User: The target is an EthD domain-containing protein from Pseudomonadota.

Target sequence: MFKMIGLLKRKPGLTHQEFKQYYESHHRVIGEKYLTGRAVKYVRRYLTGFPDIITGKTPEQPYDVVLEIWYPDKATFEKTSVELAAPEVAAEIAADEDKLFDRDKNAFFYLDEHESELTR

Starting minibinder: SERDDRRAAQLVEQIVSGEIDLDENRPELLAALQAASIEALLAISRRLAGGGPKAYEISQMVYNVLKEKEQ

Predicted starting complex, target first:
């Protein structure tokens, strides 16, 4: 399993609700179009920060969602990435990203995952 | 190599910024892209996405090289 995550920042001027609503209604559909039959997981994890105890306000967070995409292996990830690099496809995705994200703040990683056993 | 990857990325940035001309440097750019790794070419492609007509044209070159490397 090749597991990739994105730490994604909402576009300035969007509320958290507007961001989630657009992502789940529009950008998710585009993601599903290109990941179906290729990825085995496509998950958006929306982050809720804890309020500052002094001000009662939640500080501006560096990221608003954790994107998680799993591929069967690294070769499938690379092949999918090449297919998505087709200029028309990349332009469609980028145009929608410009409506949703502060793209320069987005960061992507693949994982080296280690899990503890906590059950008896 | 890392050196080849860096050269390809630097040439793309110089052309996108207008420091050097795409048409005058097309053979050198193509050679640099062909020498770069798939991983570097994908990174370059991501930087170019949504970048306007010149970036789109370079993206086409990058994509054609990616497809050649897959064969």
């Amino acid at each position: 399993m090749f597991k990739m995550i994105g730490l994604l920042k909402r576009k300035p001027g969007l509320t958290h609700q507007e961001f989630k609503q657009y992502y789940e209604s529009h950008h998710r559909v585009i993601g599903e179009k290109y990941l179906t039959g290729r990825a085995v997981k496509y998950v958006r994890r929306y982050l809720t920060g804890f309020p500052d105890i002094i001000t009662g306000k939640t500080p501006e967070q560096p990221y608003d969602v954790v994107l998680e995409i799993w591929y069967p292996d690294k070769a499938t990830f690379e092949k999918t990435s090449v297919e998505l690099a087709a200029p028309e496809v990349a332009a469609e995705i980028a145009a929608d990203e410009d409506k949703l994200f502060d793209r320069d703040k987005n960061a992507f990683f693949y994982l080296d995952e280690h899990e503890s056993e906590l059950t008896r | 190599s890392e050196r080849d990857d860096r050269r390809a990325a630097q040439l793309v940035e110089q052309i996108v910024s207008g420091e050097i001309d795409l048409d005058e440097n097309r053979p050198e750019l193509l050679a640099a892209l062909q020498a770069a790794s798939i991983e570097a070419l994908l990174a370059i492609s991501r930087r170019l996405a949504g970048g306007g007509p010149k970036a789109y044209e370079i993206s086409q070159m990058v994509y054609n090289v990616l497809k050649e490397k897959e064969q």

Advisor: All structures and binding outcomes here come from computational prediction, with nothing measured experimentally.

User: What does Tyr56Arg/Tyr63His do to the binder?

Advisor: The pair is predicted to be damaging, so the starting design remains the running best. Both positions lie in the binder's fourth helix. Arg56 touches target Pro87, as the tyrosine does. His63 keeps the contacts with target Ala85, Ala86 and Pro87 and adds a hydrogen bond to the backbone of Val82. These contacts don't explain the decline.

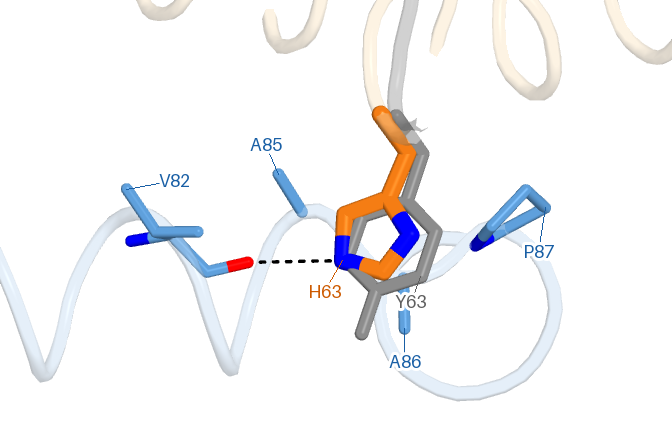
Tyr63His beside target Val82, Ala85, Ala86 and Pro87, with the old side chain gray, the new one orange and target residues blue. Here and below, any dashes link polar atoms that lie close in one sampled model; only those that persist from model to model count as bonds in the text.

User: What about Leu42His/Glu70Leu?

Advisor: This variant is also predicted to be damaging. His42, in the third helix, still meets target Ser81 and Val82, and Leu70, in the fourth, still meets Val82. Small contacts form elsewhere, but binder Ala49 loses its backbone hydrogen bond to target Arg103. A polar histidine may suit this patch less than leucine, though neither replacement is isolated.

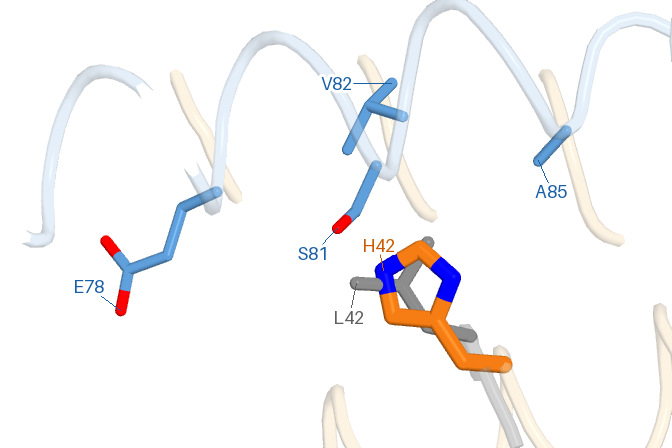
Leu42His with target Glu78, Ser81, Val82 and Ala85.

User: And Gln60Ile alone?

Advisor: It is predicted to be tolerated, with no real change, and is not kept. Either side chain reaches from the fourth helix to target Pro87, and binder Tyr63 picks up a contact with Val82. Extra hydrophobicity at position 60 seems to offer little.

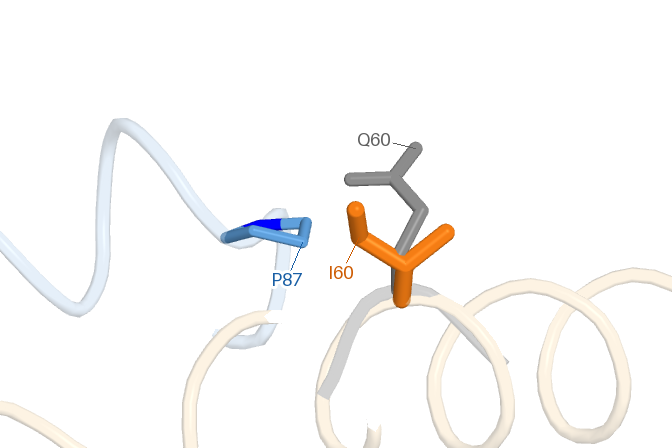
Gln60Ile next to target Pro87.

User: How does Tyr56Arg/Leu66Phe fare?

Advisor: The prediction is that it is severely damaging. In the running best, Tyr56 rests against target Pro87 and Leu66, also in the fourth helix, against Val82. The variant cannot be placed reliably on the target, so its contacts are unknown. Phenylalanine may be too bulky at 66, but the arginine could contribute too.

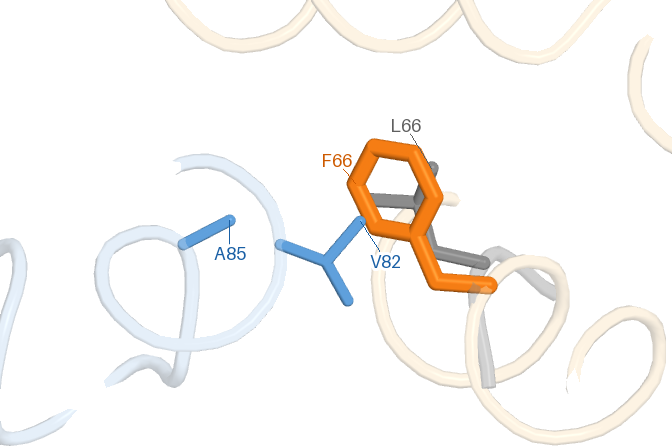
Leu66Phe with target Val82 and Ala85.

User: What happens with Ile38Phe?

Advisor: This replacement is predicted to be advantageous and becomes the running best. Ile38, in the third helix, only grazes target Val82, whereas the phenylalanine lies against Glu78, Ser81 and Val82. Binder Glu39 now touches and hydrogen-bonds to target Tyr110, and binder Arg46 meets Phe108, although Leu42 lets go of Val82. The larger ring probably fills spare room and helps seat the helix against the target's strand residues.

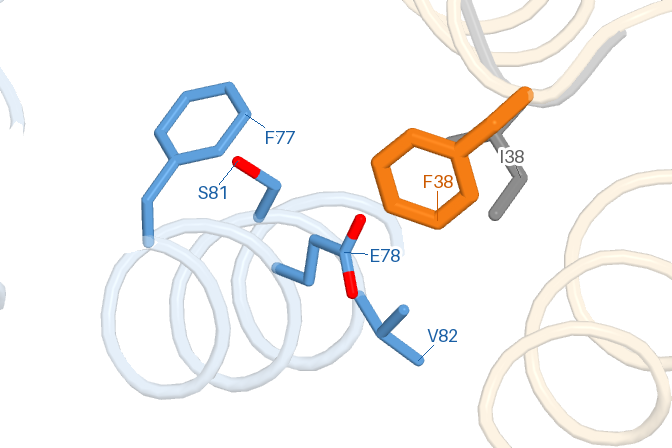
Ile38Phe with target Phe77, Glu78, Ser81 and Val82, the old binder superimposed on the new pose.

User: With Phe38 in place, what about Gly50Leu/Tyr63His/Glu70Leu?

Advisor: Together they are predicted to be advantageous, and all three enter the running best. Gly50, in the loop after the third helix, hardly reaches target Ala91 and Ala94, while leucine settles against Ala94, Ala95, Asp98 and Arg103. His63 keeps the tyrosine's contacts and hydrogen-bonds to the target's Val82 backbone. Leu70 stays on Val82 and trades Lys79 for Glu78. Binder Arg46 gains a salt bridge to target Glu97, though it also nears the positive Arg103.

User: Can the credit be divided?

Advisor: Not from this variant. Leu50 is an appealing explanation, because it covers nonpolar surface that glycine leaves bare and the other two replacements have appeared in unfavorable pairs. But those pairs have different partners and lack Phe38.

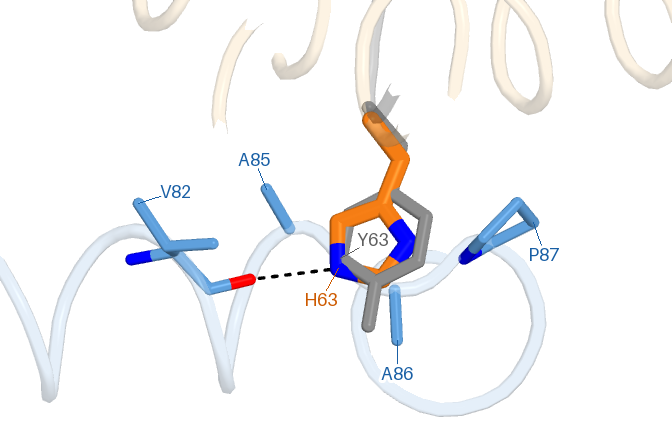
Tyr63His with target Val82, Ala85, Ala86 and Pro87.

User: What does Ile20Lys do?

Advisor: It is predicted to be tolerated, making little difference, and the running best stands. Position 20 lies in a binder loop, where neither side chain has lasting contact with the target. That probably explains why the added charge matters so little.

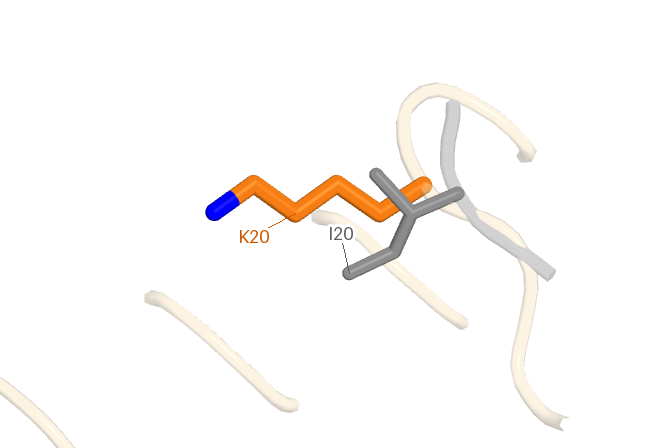
Ile20Lys, with no target residue near enough to draw.

User: And Leu42Phe/Leu50Pro/Tyr56Leu?

Advisor: This combination is predicted to be very damaging. Phe42 keeps target Ser81 and adds Leu84, but Pro50 retains only Ala94 of the leucine's patch, and Leu56 scarcely reaches Pro87. Binder Ala49 regains its backbone hydrogen bond to target Arg103, while Phe38 loses Ser81 and Glu39 loses its hydrogen bond to Tyr110. Proline's short reach and rigid backbone are plausible costs, though the blame may be shared.

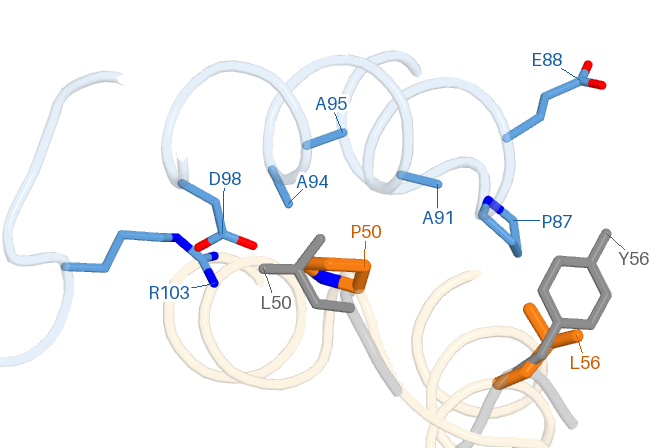
Leu50Pro and Tyr56Leu with target residues including Pro87, Ala94, Ala95, Asp98 and Arg103.

User: What about His63Glu?

Advisor: On its own, it is predicted to be damaging. Glutamate keeps target Ala86 and Pro87 but loses Ala85 and Val82, including the backbone hydrogen bond. Binder Arg46 also loses its salt bridge to target Glu97. Histidine can donate a hydrogen bond to a backbone carbonyl and charged glutamate cannot, which may account for the result.

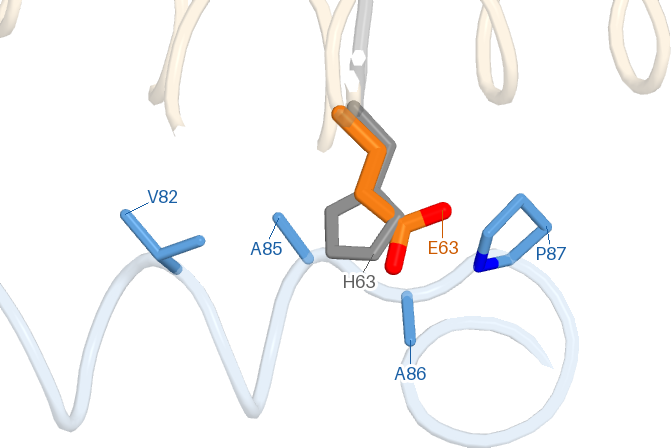
His63Glu with target Val82, Ala85, Ala86 and Pro87.

User: How does Ala49Arg/Leu70Ala turn out?

Advisor: It is predicted to be highly damaging. Ala49, at the end of the third helix, sits against target Ala90. Arginine gives that up and brings its positive charge near target Arg103. Ala70 only brushes Glu78 and Val82, which the leucine covers. Binder Leu66 also loses Val82, and Leu50 exchanges Asp98 for Ala91. Repulsion and lost packing could both contribute.

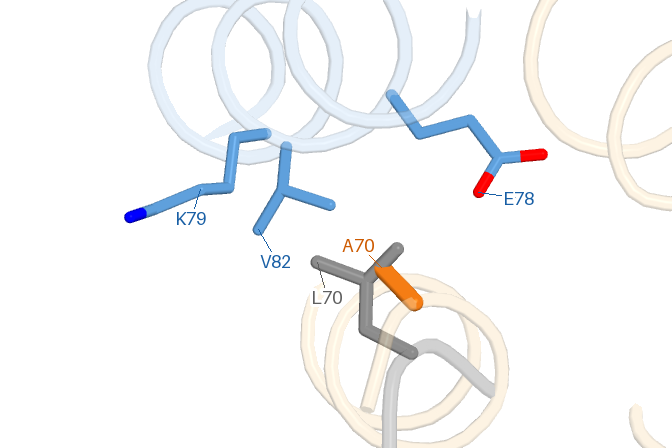
Leu70Ala with target Glu78, Lys79 and Val82.

User: And Glu39Tyr/Leu70Lys?

Advisor: The two together are predicted to be damaging. Tyr39, in the third helix, leaves target Tyr110 to touch Phe77 and hydrogen-bond to Glu78. Lys70 keeps the leucine's contacts and adds a salt bridge to Glu78. Meanwhile binder Phe38 loses Ser81, and Arg46 loses a backbone hydrogen bond to target Arg103. The new polar links, which must compete with water, apparently do not repay the third helix's losses.

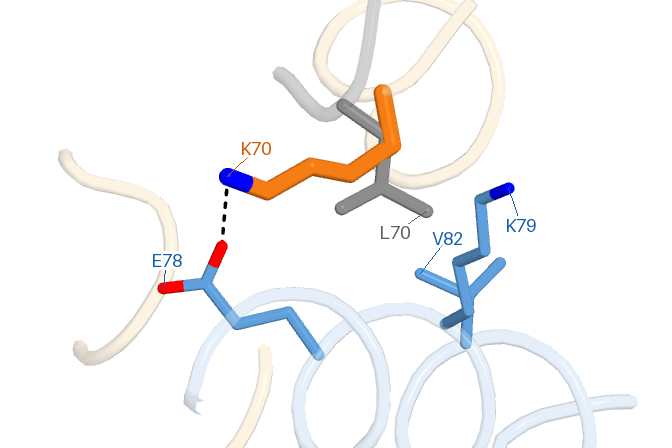
Leu70Lys with target Glu78, Lys79 and Val82.

User: What does His63Leu do?

Advisor: Leucine here is predicted to be damaging. It touches target Val82, Ala85 and Ala86, but loses Pro87 and cannot make the backbone hydrogen bond. Binder Leu66 also slips off Val82. Taken with the glutamate variant, this suggests that nonpolar contact does not substitute for a hydrogen bond donor.

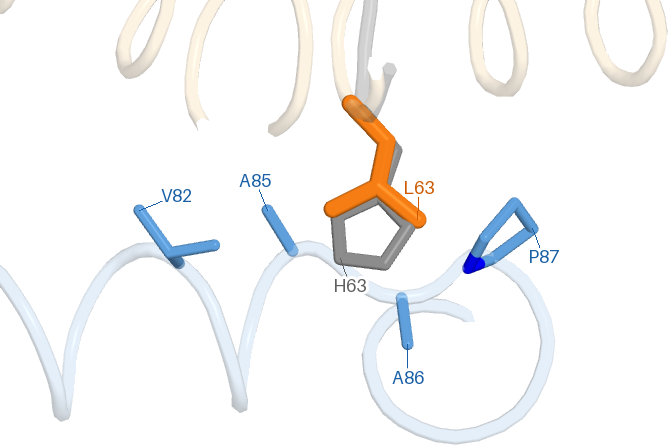
His63Leu with target Val82, Ala85, Ala86 and Pro87.

User: What about Phe38Ile/Gln60Glu/Leu66Trp?

Advisor: The set is predicted to be severely damaging. No dependable binding arrangement emerges, so the new contacts cannot be read. It undoes the favorable Phe38, puts a charge at the position facing target Pro87, and enlarges the residue facing Val82. Both variants with an aromatic residue at 66 lose a reliable pose, which hints at crowding, but each carries other replacements.

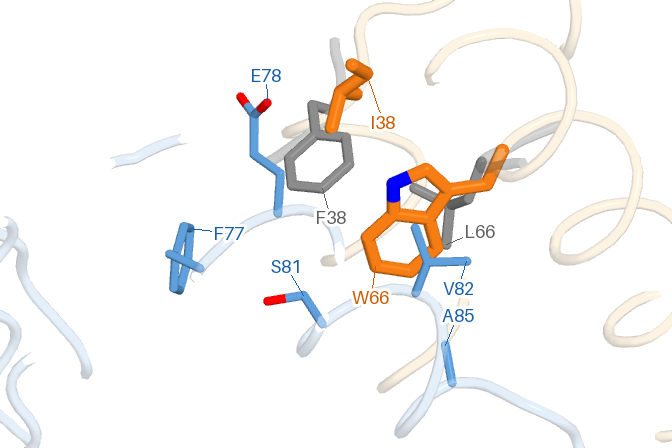
Leu66Trp and Phe38Ile with target Phe77, Glu78, Ser81, Val82 and Ala85.

User: And Leu42Asn/Tyr56Asn?

Advisor: These are predicted to be strongly damaging. Where Leu42 rests on target Ser81, asparagine only skims Ser81 and Ala85. Asn56 has no stable target contact in place of the tyrosine's with Pro87, and binder Arg46 loses its salt bridge to target Glu97. Besides reducing contact, asparagine favors helices poorly, so it may unsettle both interface helices.

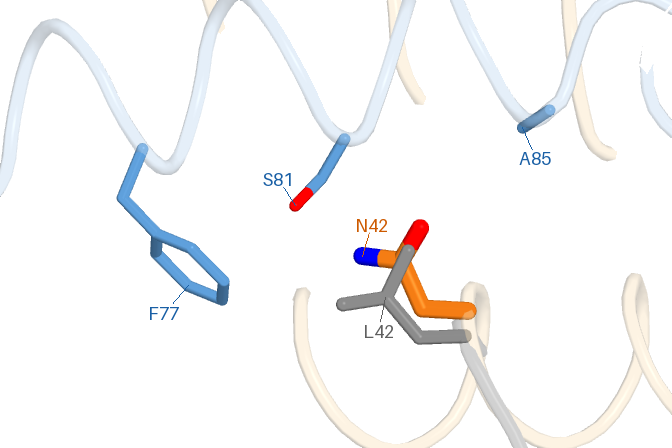
Leu42Asn with target Phe77, Ser81 and Ala85.

User: What happens with Lys54Val/Tyr56Lys?

Advisor: This pair is predicted to be advantageous, and both replacements join the running best. Position 54, early in the fourth helix, has no persistent target contact before or after, and Lys56 gives up the tyrosine's contact with target Pro87. The contacts don't explain the gain, but they do show that the design can manage without Tyr56 against Pro87.

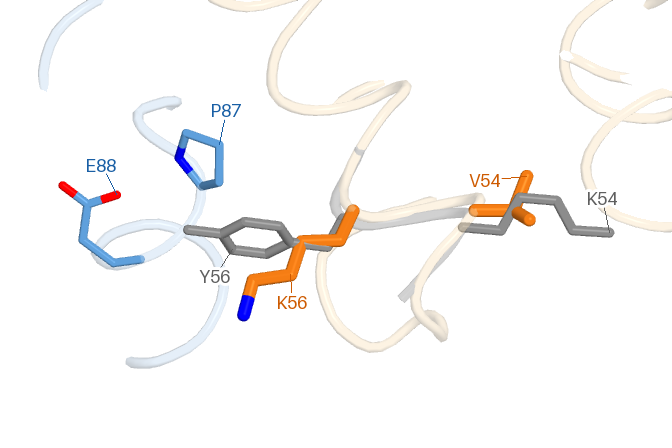
Tyr56Lys and Lys54Val with target Pro87 and Glu88.

User: How about His63Gln?

Advisor: Glutamine is predicted to be tolerated, leaving things about level, so His63 stays. It keeps the hydrogen bond to the target's Val82 backbone and touches Ala85 and Ala86, while losing the packing against Val82 and Pro87. Binder Leu70 also loses target Lys79. Since glutamate and leucine both lack the bond and fare worse, donation seems to matter more than the ring. The bond is no guarantee, however, as Tyr56Arg/Tyr63His has it too.

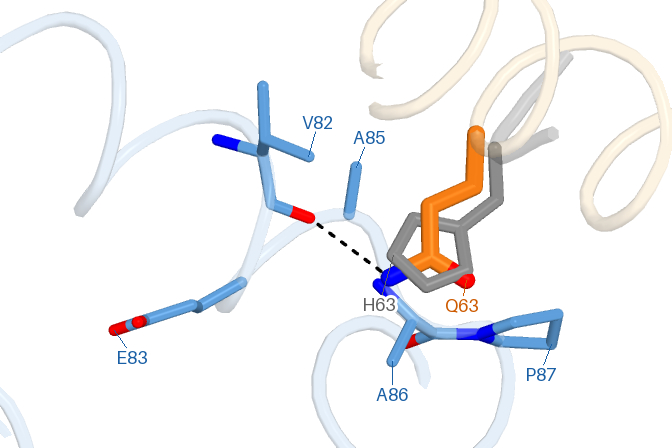
His63Gln with target Val82, Glu83, Ala85, Ala86 and Pro87.

User: And Leu70Phe?

Advisor: It is predicted to be tolerated, without a clear gain or loss, and is not carried forward. Leucine touches target Glu78, Lys79 and Val82, whereas the ring only brushes Glu78 and Val82. Binder Phe38 trades Val82 for Phe77. Close packing at 70 thus looks dispensable, which cautions against blaming the alanine for the Ala49Arg/Leu70Ala result.

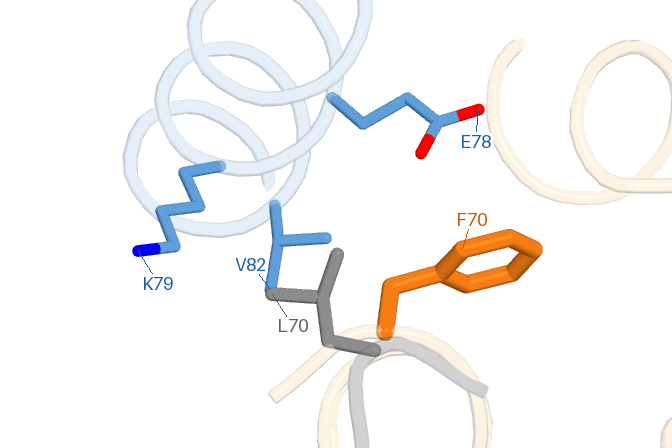
Leu70Phe with target Glu78, Lys79 and Val82.

User: What does Leu42Lys/Leu50Lys/Gln60Glu do?

Advisor: It is predicted to be heavily damaging. Lys42 keeps target Ser81 and hydrogen-bonds to it. Lys50 keeps Ala94, Ala95 and Asp98 and forms a salt bridge with Asp98, while Glu60 still touches Pro87. The contacts alone don't account for the drop. One possibility is that stripping water from these charged groups costs more than the new bonds return.

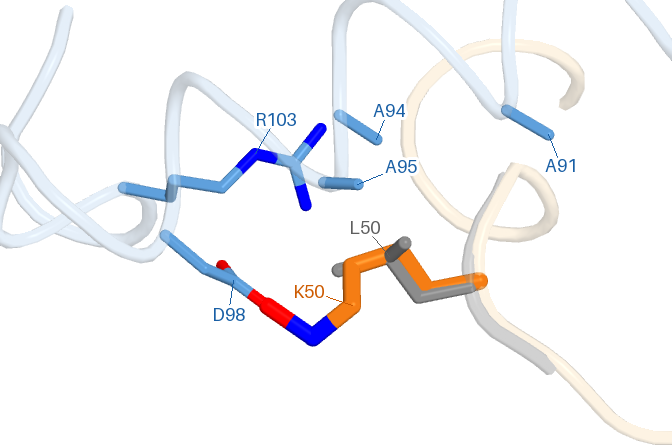
Leu50Lys with target Ala91, Ala94, Ala95, Asp98 and Arg103.

User: And Ala49Val/Leu50Val/Gln60Met?

Advisor: This variant is predicted to be very damaging and is set aside. Val49 touches target Ala94 instead of Ala90. Val50 loses the leucine's whole patch and merely grazes Arg103, while Met60 stays on Pro87. Binder Phe38 loses target Ser81, and Glu39 separates from Tyr110. The shorter side chain at 50 and the bulkier one at 49 may shift the third helix, though neither is tested alone.

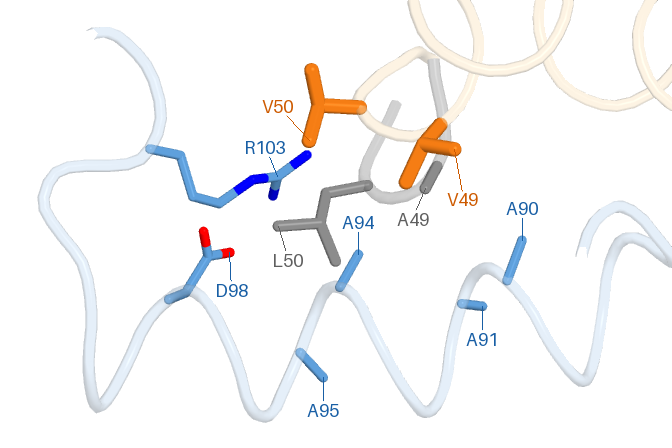
Leu50Val and Ala49Val with target Ala90, Ala91, Ala94, Ala95, Asp98 and Arg103.

User: Which design is best overall?

Advisor: The one carrying Ile38Phe/Gly50Leu/Lys54Val/Tyr56Lys/Tyr63His/Glu70Leu. It is predicted to bind far better than the starting design, and its interface is modelled with confidence.

Final sequence: SERDDRRAAQLVEQIVSGEIDLDENRPELLAALQAASFEALLAISRRLALGGPVAKEISQMVHNVLKEKLQ

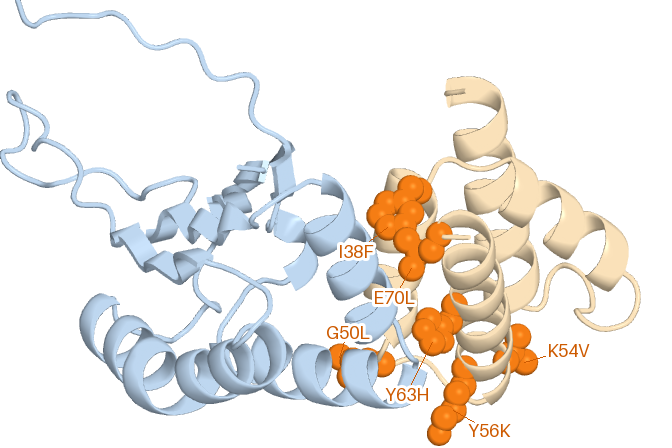
The final complex, with the target pale blue, the binder pale orange and the side chains that differ from the start as orange spheres.

User: What does this target want from a binder?

Advisor: The predictions favor nonpolar cover of the target's helical surface, with a few well-placed hydrogen bonds. The clearest evidence comes from single replacements. Binder position 38 benefits from phenylalanine against target Glu78, Ser81 and Val82. Position 63 prefers a neutral donor, histidine or glutamine, to the target's Val82 backbone, over glutamate or leucine.

Combined replacements support the rest less directly. They favor binder Leu50 across target Ala94, Ala95 and Asp98, Leu42 against Ser81, Leu66 against Val82, and a small Ala49 against Ala90. Binder Glu39 and Arg46 link the third helix to target Tyr110, Phe108 and Arg103. Position 60, beside target Pro87, accepts glutamine or isoleucine, and position 70 accepts leucine or phenylalanine. Val54 and Lys56 are favored as a pair, for reasons that remain unclear.

With the same caution, the predictions argue against polar or bulky residues at binder position 42, short or charged ones at 50, aromatic ones at 66, and a positive charge at 49 near target Arg103. They also discourage trading leucine contacts for salt bridges, since both variants that do so are predicted to bind less well.